User: The target is a restriction endonuclease domain-containing protein from Nitrospirota.

Target sequence: MSTITREAGIQTLHDQVVSLVAQRWAKTVPSKVTINTDAERTRWAASDRSYPDVVGWSLSAGRNTIEWIAEVETEESLSEPDTQSRWREDAVLGVPFYLFVPKGHRETAQKLAAITGVTLNCVYEYFFLNATFQLS

Starting nanobody, numbered sequentially: DVQLVESGGGLVQPGGSLRLSCAASGDTSRILRMGWYRQAPGKQRELVATIASNGNTNYADSVKGRFTISRDNAKNTVYLQMNSLRPEDTAVYYCNAIRISSEADPSEYWGQGTLVTVSS

In silico complex, binder last:
């Protein structure tokens, strides 16, 4: 398993988007929502090496049951050779899997998921309009 | 918007069975999950069971092994099969749905509730 390495400014954008997605969904989705932009960790059932960017936890089945996950990509990470393997490892969790990509990259991401053999629940685009975070 | 209508509640003896139904109508695309909650008099509403868009299910410990949630996608209907009912299962049962729009905005929807009474 490989870790994506990003330029400092791109890492800041990635982590900012992860936090904004988590905050928006935590307001309404009745799950405990955690993120993995720092030392926060969520483990595979079969591996301890992959941490989805956003994890939604079930409130009813005990605190360690993952209900859904999301990944945030940048223009750069969509081009990275190990993105497919990261998505495959996330998909092993067997839960609804959401993807957030920069504006204009939805179709690229959908094609990549199809090639990778990963089923995504939805692919959303993110962008900033008048400094306001937007999803579409 | 999504409209949820429950049915199937009623009076049943301990040890008996009931099947609840929740029919969803309106904009039922992009539902993340549906589920059942219940609320007994004087208690907080609690989650009973959920079924995710991919078919994954989760259950509260108190109902595991006795209740089964299922979905008929063609009818946009979710079911709760309740077996081995106990007096403690007496509550108003509510259907719930979480929908995430094409703009990634989550919304939560509730039915009106259906009463289940378990008593001899």
């Amino acid at each position: 398993m490989s870790t994506i390495t990003r330029e400092a400014g791109i890492q800041t954008l990635h982590d900012q988007v992860v936090s904004l997605v988590a905050q928006r969904w935590a307001k309404t989705v009745p799950s405990k929502v955690t993120i993995n932009t720092d030392a926060e960790r969520t483990r595979w059932a079969a591996s301890d090496r992959s941490y989805p960017d956003v994890v939604g936890w079930s409130l009813s089945a005990g605190r360690n049951t993952i209900e859904w996950i999301a990944e945030v990509e940048t223009e750069e990470s969509l081009s990275e050779p190990d993105t497919q393997s990261r998505w495959r490892e996330d998909a092993v969790l067997g839960v609804p899997f959401y993807l957030f990509v920069p504006k204009g990259h939805r179709e690229t991401a959908q094609k990549l998921a199809a090639i990778t053999g990963v089923t995504l629940n939805c692919v959303y685009e993110y962008f900033f309009l008048n400094a306001t975070f937007q999803l579409s | 918007d999504v409209q949820l209508v429950e049915s199937g509640g009623g009076l049943v003896q301990p040890g008996g069975s009931l099947r609840l139904s929740c029919a969803a109508s309106g904009d039922t695309s992009r539902i993340l999950r549906m589920g059942w909650y219940r609320q007994a008099p004087g208690k907080q509403r609690e989650l009973v069971a959920t079924i995710a868009s991919n078919g994954n299910t989760n259950y509260a410990d108190s109902v595991k092994g006795r209740f089964t949630i299922s979905r008929d996608n063609a009818k946009n209907t979710v079911y709760l099969q309740m077996n081995s009912l106990r007096p403690e299962d007496t509550a108003v049962y509510y259907c719930n749905a979480i929908r995430i729009s094409s703009e990634a905005d989550p919304s939560e929807y509730w039915g009106q509730g259906t009463l289940v009474t378990v008593s001899s």

All structures and binding effects discussed here are computed rather than measured.

The first mutant combines I100Y and E103V in CDR3. I100 rests against target W25, while E103 only grazes target R24, L135 and S136. Is this mutant expected to bind less well than the starting design?

Expert: Yes, far weaker binding is predicted, and no reliable pose emerges. Tyrosine may be too bulky beside target W25, though either substitution could be responsible.

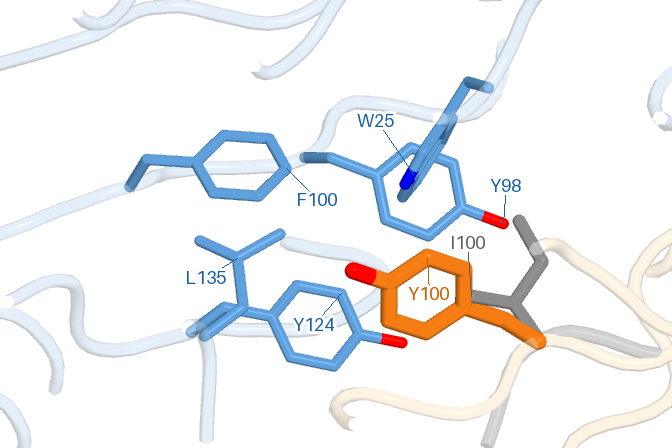
I100Y is overlaid on the earlier pose near target W25, Y98 and Y124, with the old side chain gray, the new one orange and target residues blue. The close-ups each come from a single predicted structure, whose polar contacts are dashed; the discussion ignores those that don't recur across predictions.

User: If we make I100A alone, at that same contact with target W25, do we lose affinity?

Expert: Yes, predicted affinity falls sharply, with no dependable placement. Alanine probably cannot cover the tryptophan ring as isoleucine does.

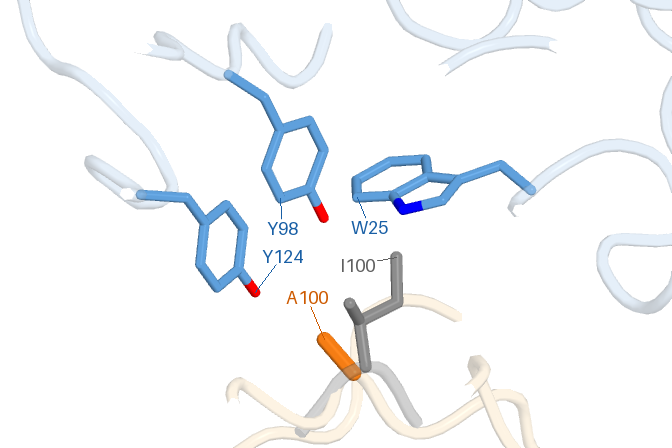
I100A is overlaid on the earlier pose beside target W25, Y98 and Y124.

User: In CDR2, N54 hydrogen-bonds to the backbone of target G94 and touches target P96. In CDR3, the S101 backbone bonds to target Y124. Would N54Y with S101T be a step backward?

Expert: Yes, modelled binding worsens greatly, and the pose is uncertain. Tyrosine may not reproduce asparagine's short polar link, or threonine's branch may disturb the loop.

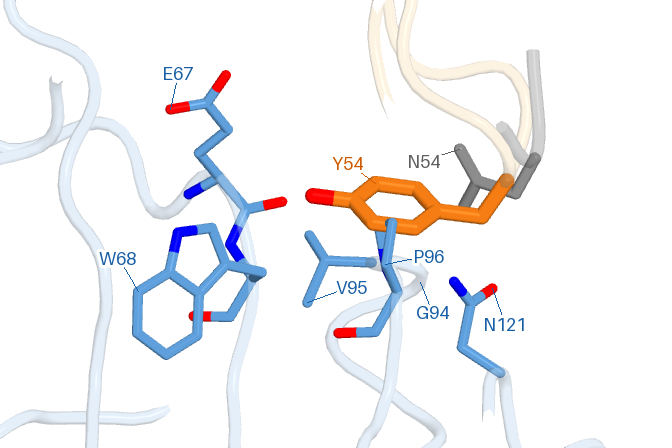
N54Y is overlaid on the earlier pose near target G94, V95 and P96.

User: P106 in CDR3 nestles against target W25, T28 and V29. Should we expect P106A to bind less well?

Expert: Yes, much weaker binding is expected, with no convincing complex. Proline likely both fills this nonpolar patch and stiffens the loop.

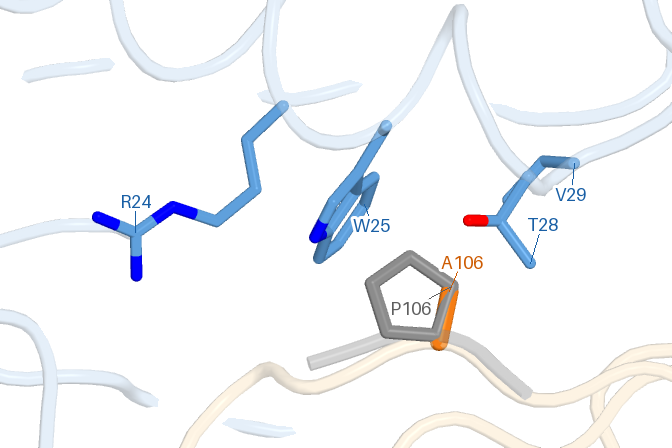
P106A is shown with target R24, W25, T28 and V29.

User: R33 in CDR1 forms a salt bridge with target E67, and S102 in CDR3 skims target Y124 and S136. Do R33S and S102R together cost affinity?

Expert: Yes, computed affinity drops steeply, and the binder finds no settled position. Losing the charge pair is a plausible cause, but the new arginine may also interfere.

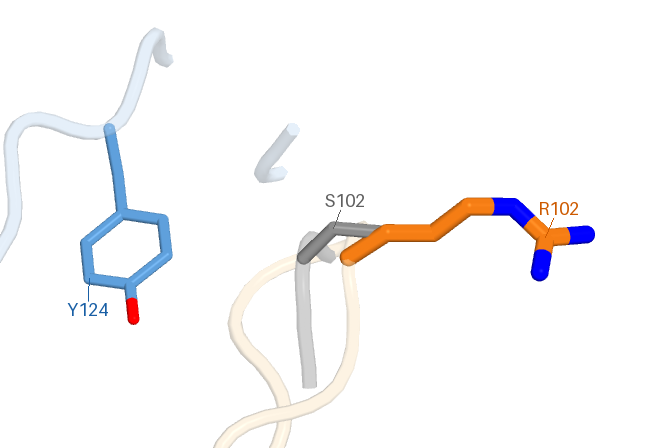
S102R is shown beside target Y124.

User: In CDR2, T50 has no steady contact, and Y59 only brushes target S60. Would T50H with Y59E set the binder back?

Expert: No, it is a predicted step forward, and this mutant becomes the baseline. H50 hydrogen-bonds to target S58 and lies against target E67, while E59 makes no lasting contact. Histidine seems to span a gap that threonine cannot, although neither substitution is tested alone.

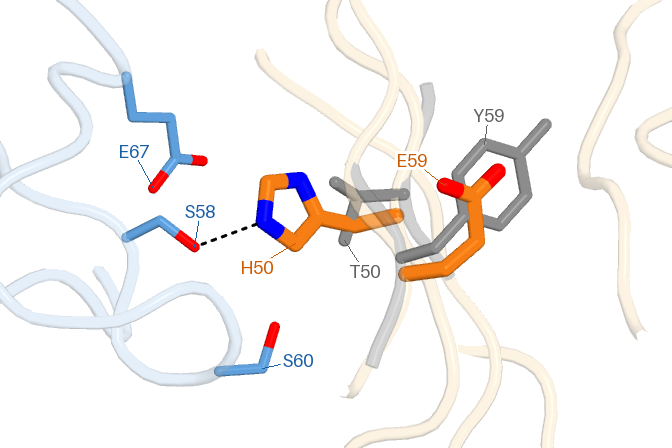
T50H and Y59E are shown with target S58, S60 and E67.

User: H50P alters that contact with target S58 and E67, and S53G changes a CDR2 serine bonded to target N121. Is this mutant expected to bind less well than the baseline?

Expert: Yes, weaker binding is predicted. P50 only grazes target S58, S60 and E67, and G53 hardly reaches target P96. Binder N58 gains a backbone hydrogen bond to target S60 and binder I98 meets target V29, but framework L47 leaves target S60. The gains apparently fail to offset two lost side-chain hydrogen bonds.

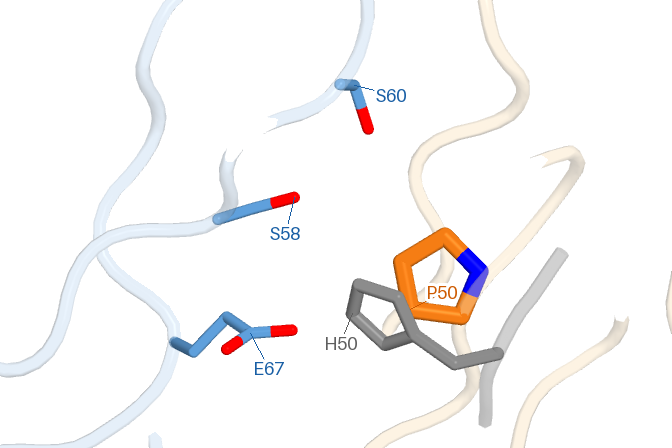
H50P is shown with target S58, S60 and E67.

User: What about H50R, at the same site, with E108V in CDR3, where E108 lightly touches target T28 and P30? Do we lose affinity?

Expert: Yes, predicted affinity falls a long way, leaving no trustworthy pose. Arginine could in principle pair with target E67, but may be too long here. The valine's share is unknown.

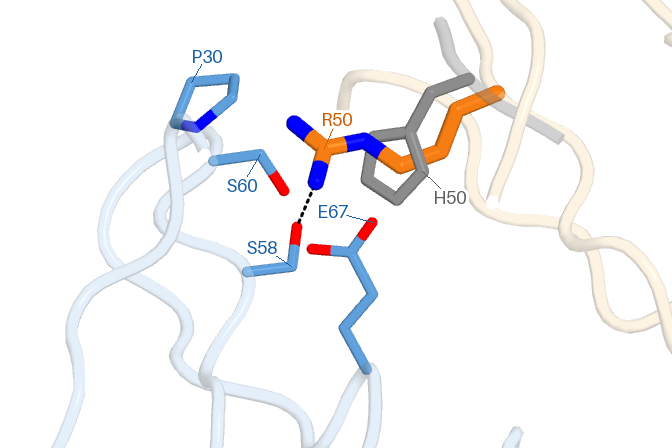
H50R is shown with target P30, S58, S60 and E67.

User: N58 in CDR2 sits against target A61, and P106 against target W25, T28 and V29. Would N58E with P106K be a step backward?

Expert: Yes, modelled binding is far worse, with no clear docking arrangement. As with P106A, losing proline may be enough, and lysine also brings charge to a nonpolar patch. The effect of N58E cannot be separated.

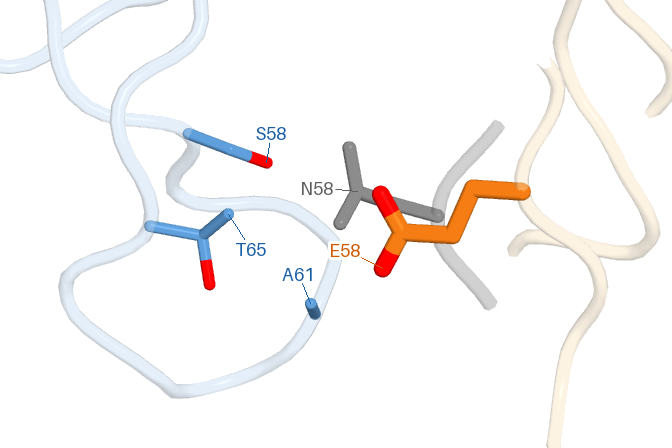
N58E is shown with target S58, A61 and T65.

User: In CDR3, A104 bonds through its backbone to target W25 and contacts target Y124 and L135, while S107 skims target T28. Would one expect A104I with S107H to bind less well?

Expert: Yes, much weaker binding is expected, and the pose is unresolved. Isoleucine may crowd a close backbone approach, though histidine could contribute.

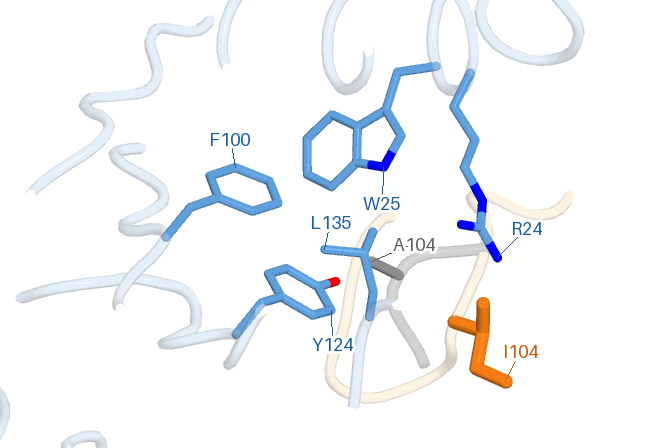
A104I is shown with target W25, Y124 and L135.

User: S107 and E108 both brush target T28, and E108 also brushes target P30. If we make S107Q and E108T, do we lose affinity?

Expert: Yes, computed affinity falls heavily. Both new residues still graze target T28, so the contacts do not explain a loss this large.

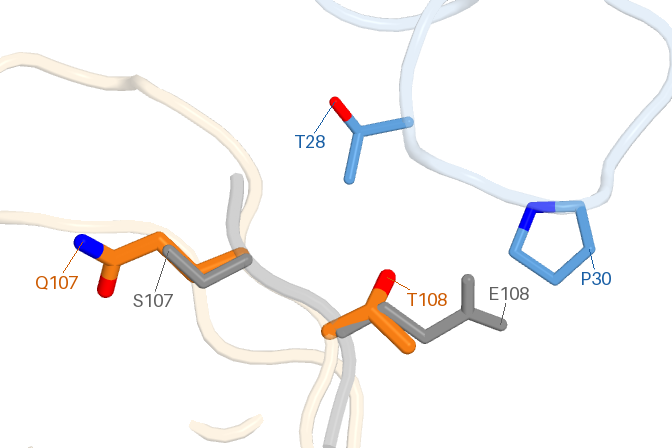
S107Q and E108T are shown with target T28 and P30.

User: Would I100V, shortening the side chain that meets target W25, be a step backward?

Expert: Yes, predicted binding worsens greatly, without a credible pose. Valine is just one carbon smaller, which suggests that this site needs isoleucine's particular reach and shape.

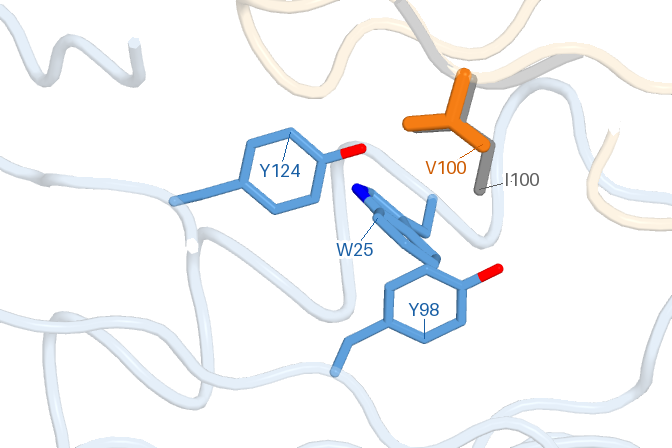
I100V is shown with target W25, Y98 and Y124.

User: A104G changes the residue next to target W25, Y124 and L135, and E108S the one grazing target T28 and P30. Is this mutant expected to bind less well than the baseline?

Expert: No, better binding is predicted, and this becomes the baseline. G104 keeps the backbone bond to target W25 but gives up contact with target Y124 and L135, and S108 just brushes target T28. Binder S101 loses its bond to target Y124. In CDR1, however, R30, L32 and R33 gain contacts with target C122, W25 and P30, respectively. Smaller side chains may let the binder settle differently, though neither substitution can be credited alone.

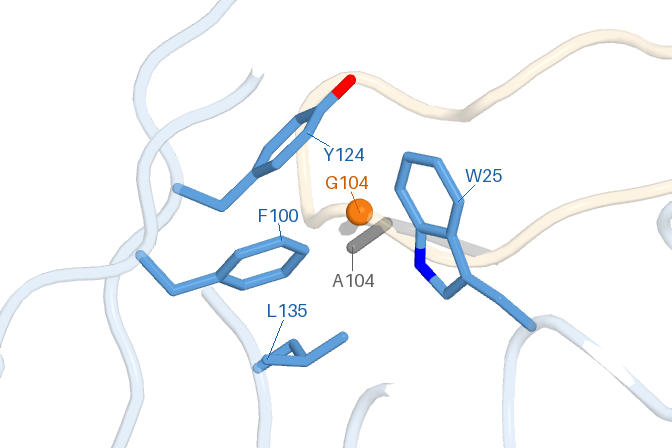
A104G is shown with target W25, Y124 and L135.

User: In this baseline's CDR3, I98 touches target V29 and P30, and I100 touches target W25 and Y124. Do I98V and I100V cost affinity?

Expert: Yes, modelled affinity drops sharply, and no stable placement is found. I100V is already damaging by itself in the previous baseline, so this says little about I98V.

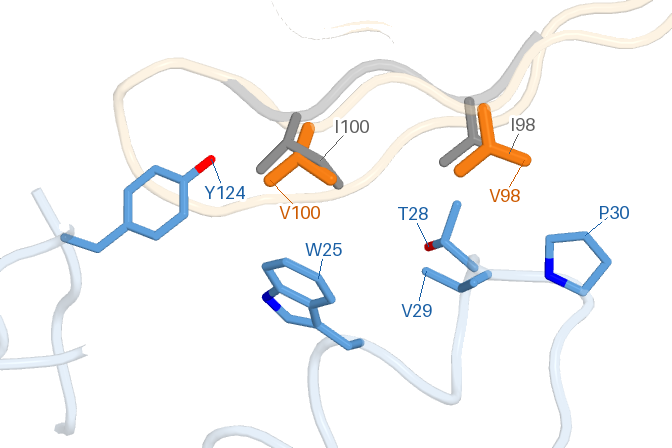
I98V and I100V are shown with target W25, V29, P30 and Y124.

User: L32 in CDR1 lies against target W25, W68 and Y98. Would L32M be a step backward?

Expert: No, it is a predicted step forward and is carried on. M32 keeps those aromatic neighbors and adds target V29. Binder L47 gains target L59, while binder R30 loses target C122. Methionine's longer, flexible chain probably fills this hydrophobic pocket more fully.

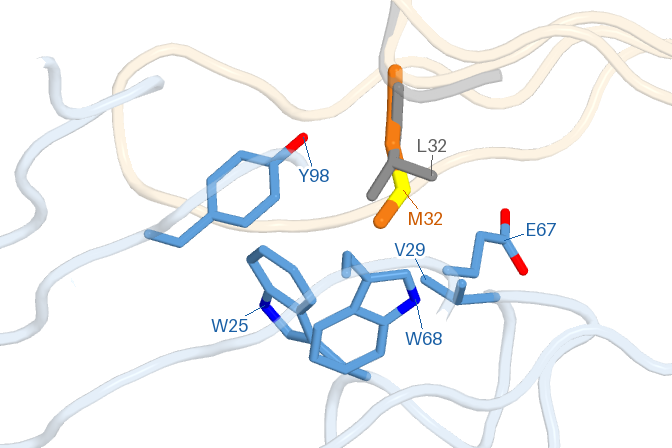
L32M is shown with target W25, V29, W68 and Y98.

User: Which design is best overall?

Expert: The one carrying L32M, T50H, Y59E, A104G and E108S. It is predicted to bind far better than the start, with a confidently modelled interface.

Final sequence: DVQLVESGGGLVQPGGSLRLSCAASGDTSRIMRMGWYRQAPGKQRELVAHIASNGNTNEADSVKGRFTISRDNAKNTVYLQMNSLRPEDTAVYYCNAIRISSEGDPSSYWGQGTLVTVSS

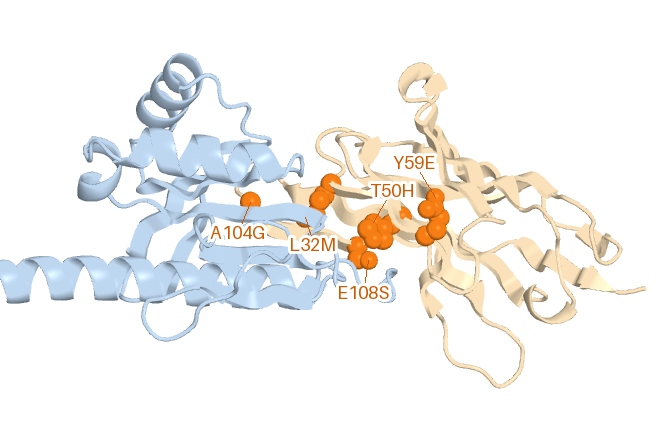
The final complex shows the target in pale blue, the binder in pale orange and side chains differing from the start as orange spheres.

User: What does this target want from a binder?

Expert: The predictions favor closely fitted nonpolar side chains around target W25: methionine at binder position 32, isoleucine at 100 and proline at 106. These have the firmest support, from single substitutions. Binder I98 extends the patch to target P30, and a tiny residue at 104 appears to suit the backbone bond to target W25.

Around that core, the preferred design pairs binder R33 with target E67 and binder D105 with target R24. Its CDR2 supplies hydrogen bonds, from H50 to target S58, S53 to target N121, and N54 and N56 to the backbone of target G94.

The predictions argue against shrinking I100 or replacing P106. On evidence from paired substitutions only, they also discourage bulk at binder positions 54, 100 and 104, proline or arginine at 50, and removing R33. Even the lightly touching binder positions 107 and 108 cannot be assumed free to change.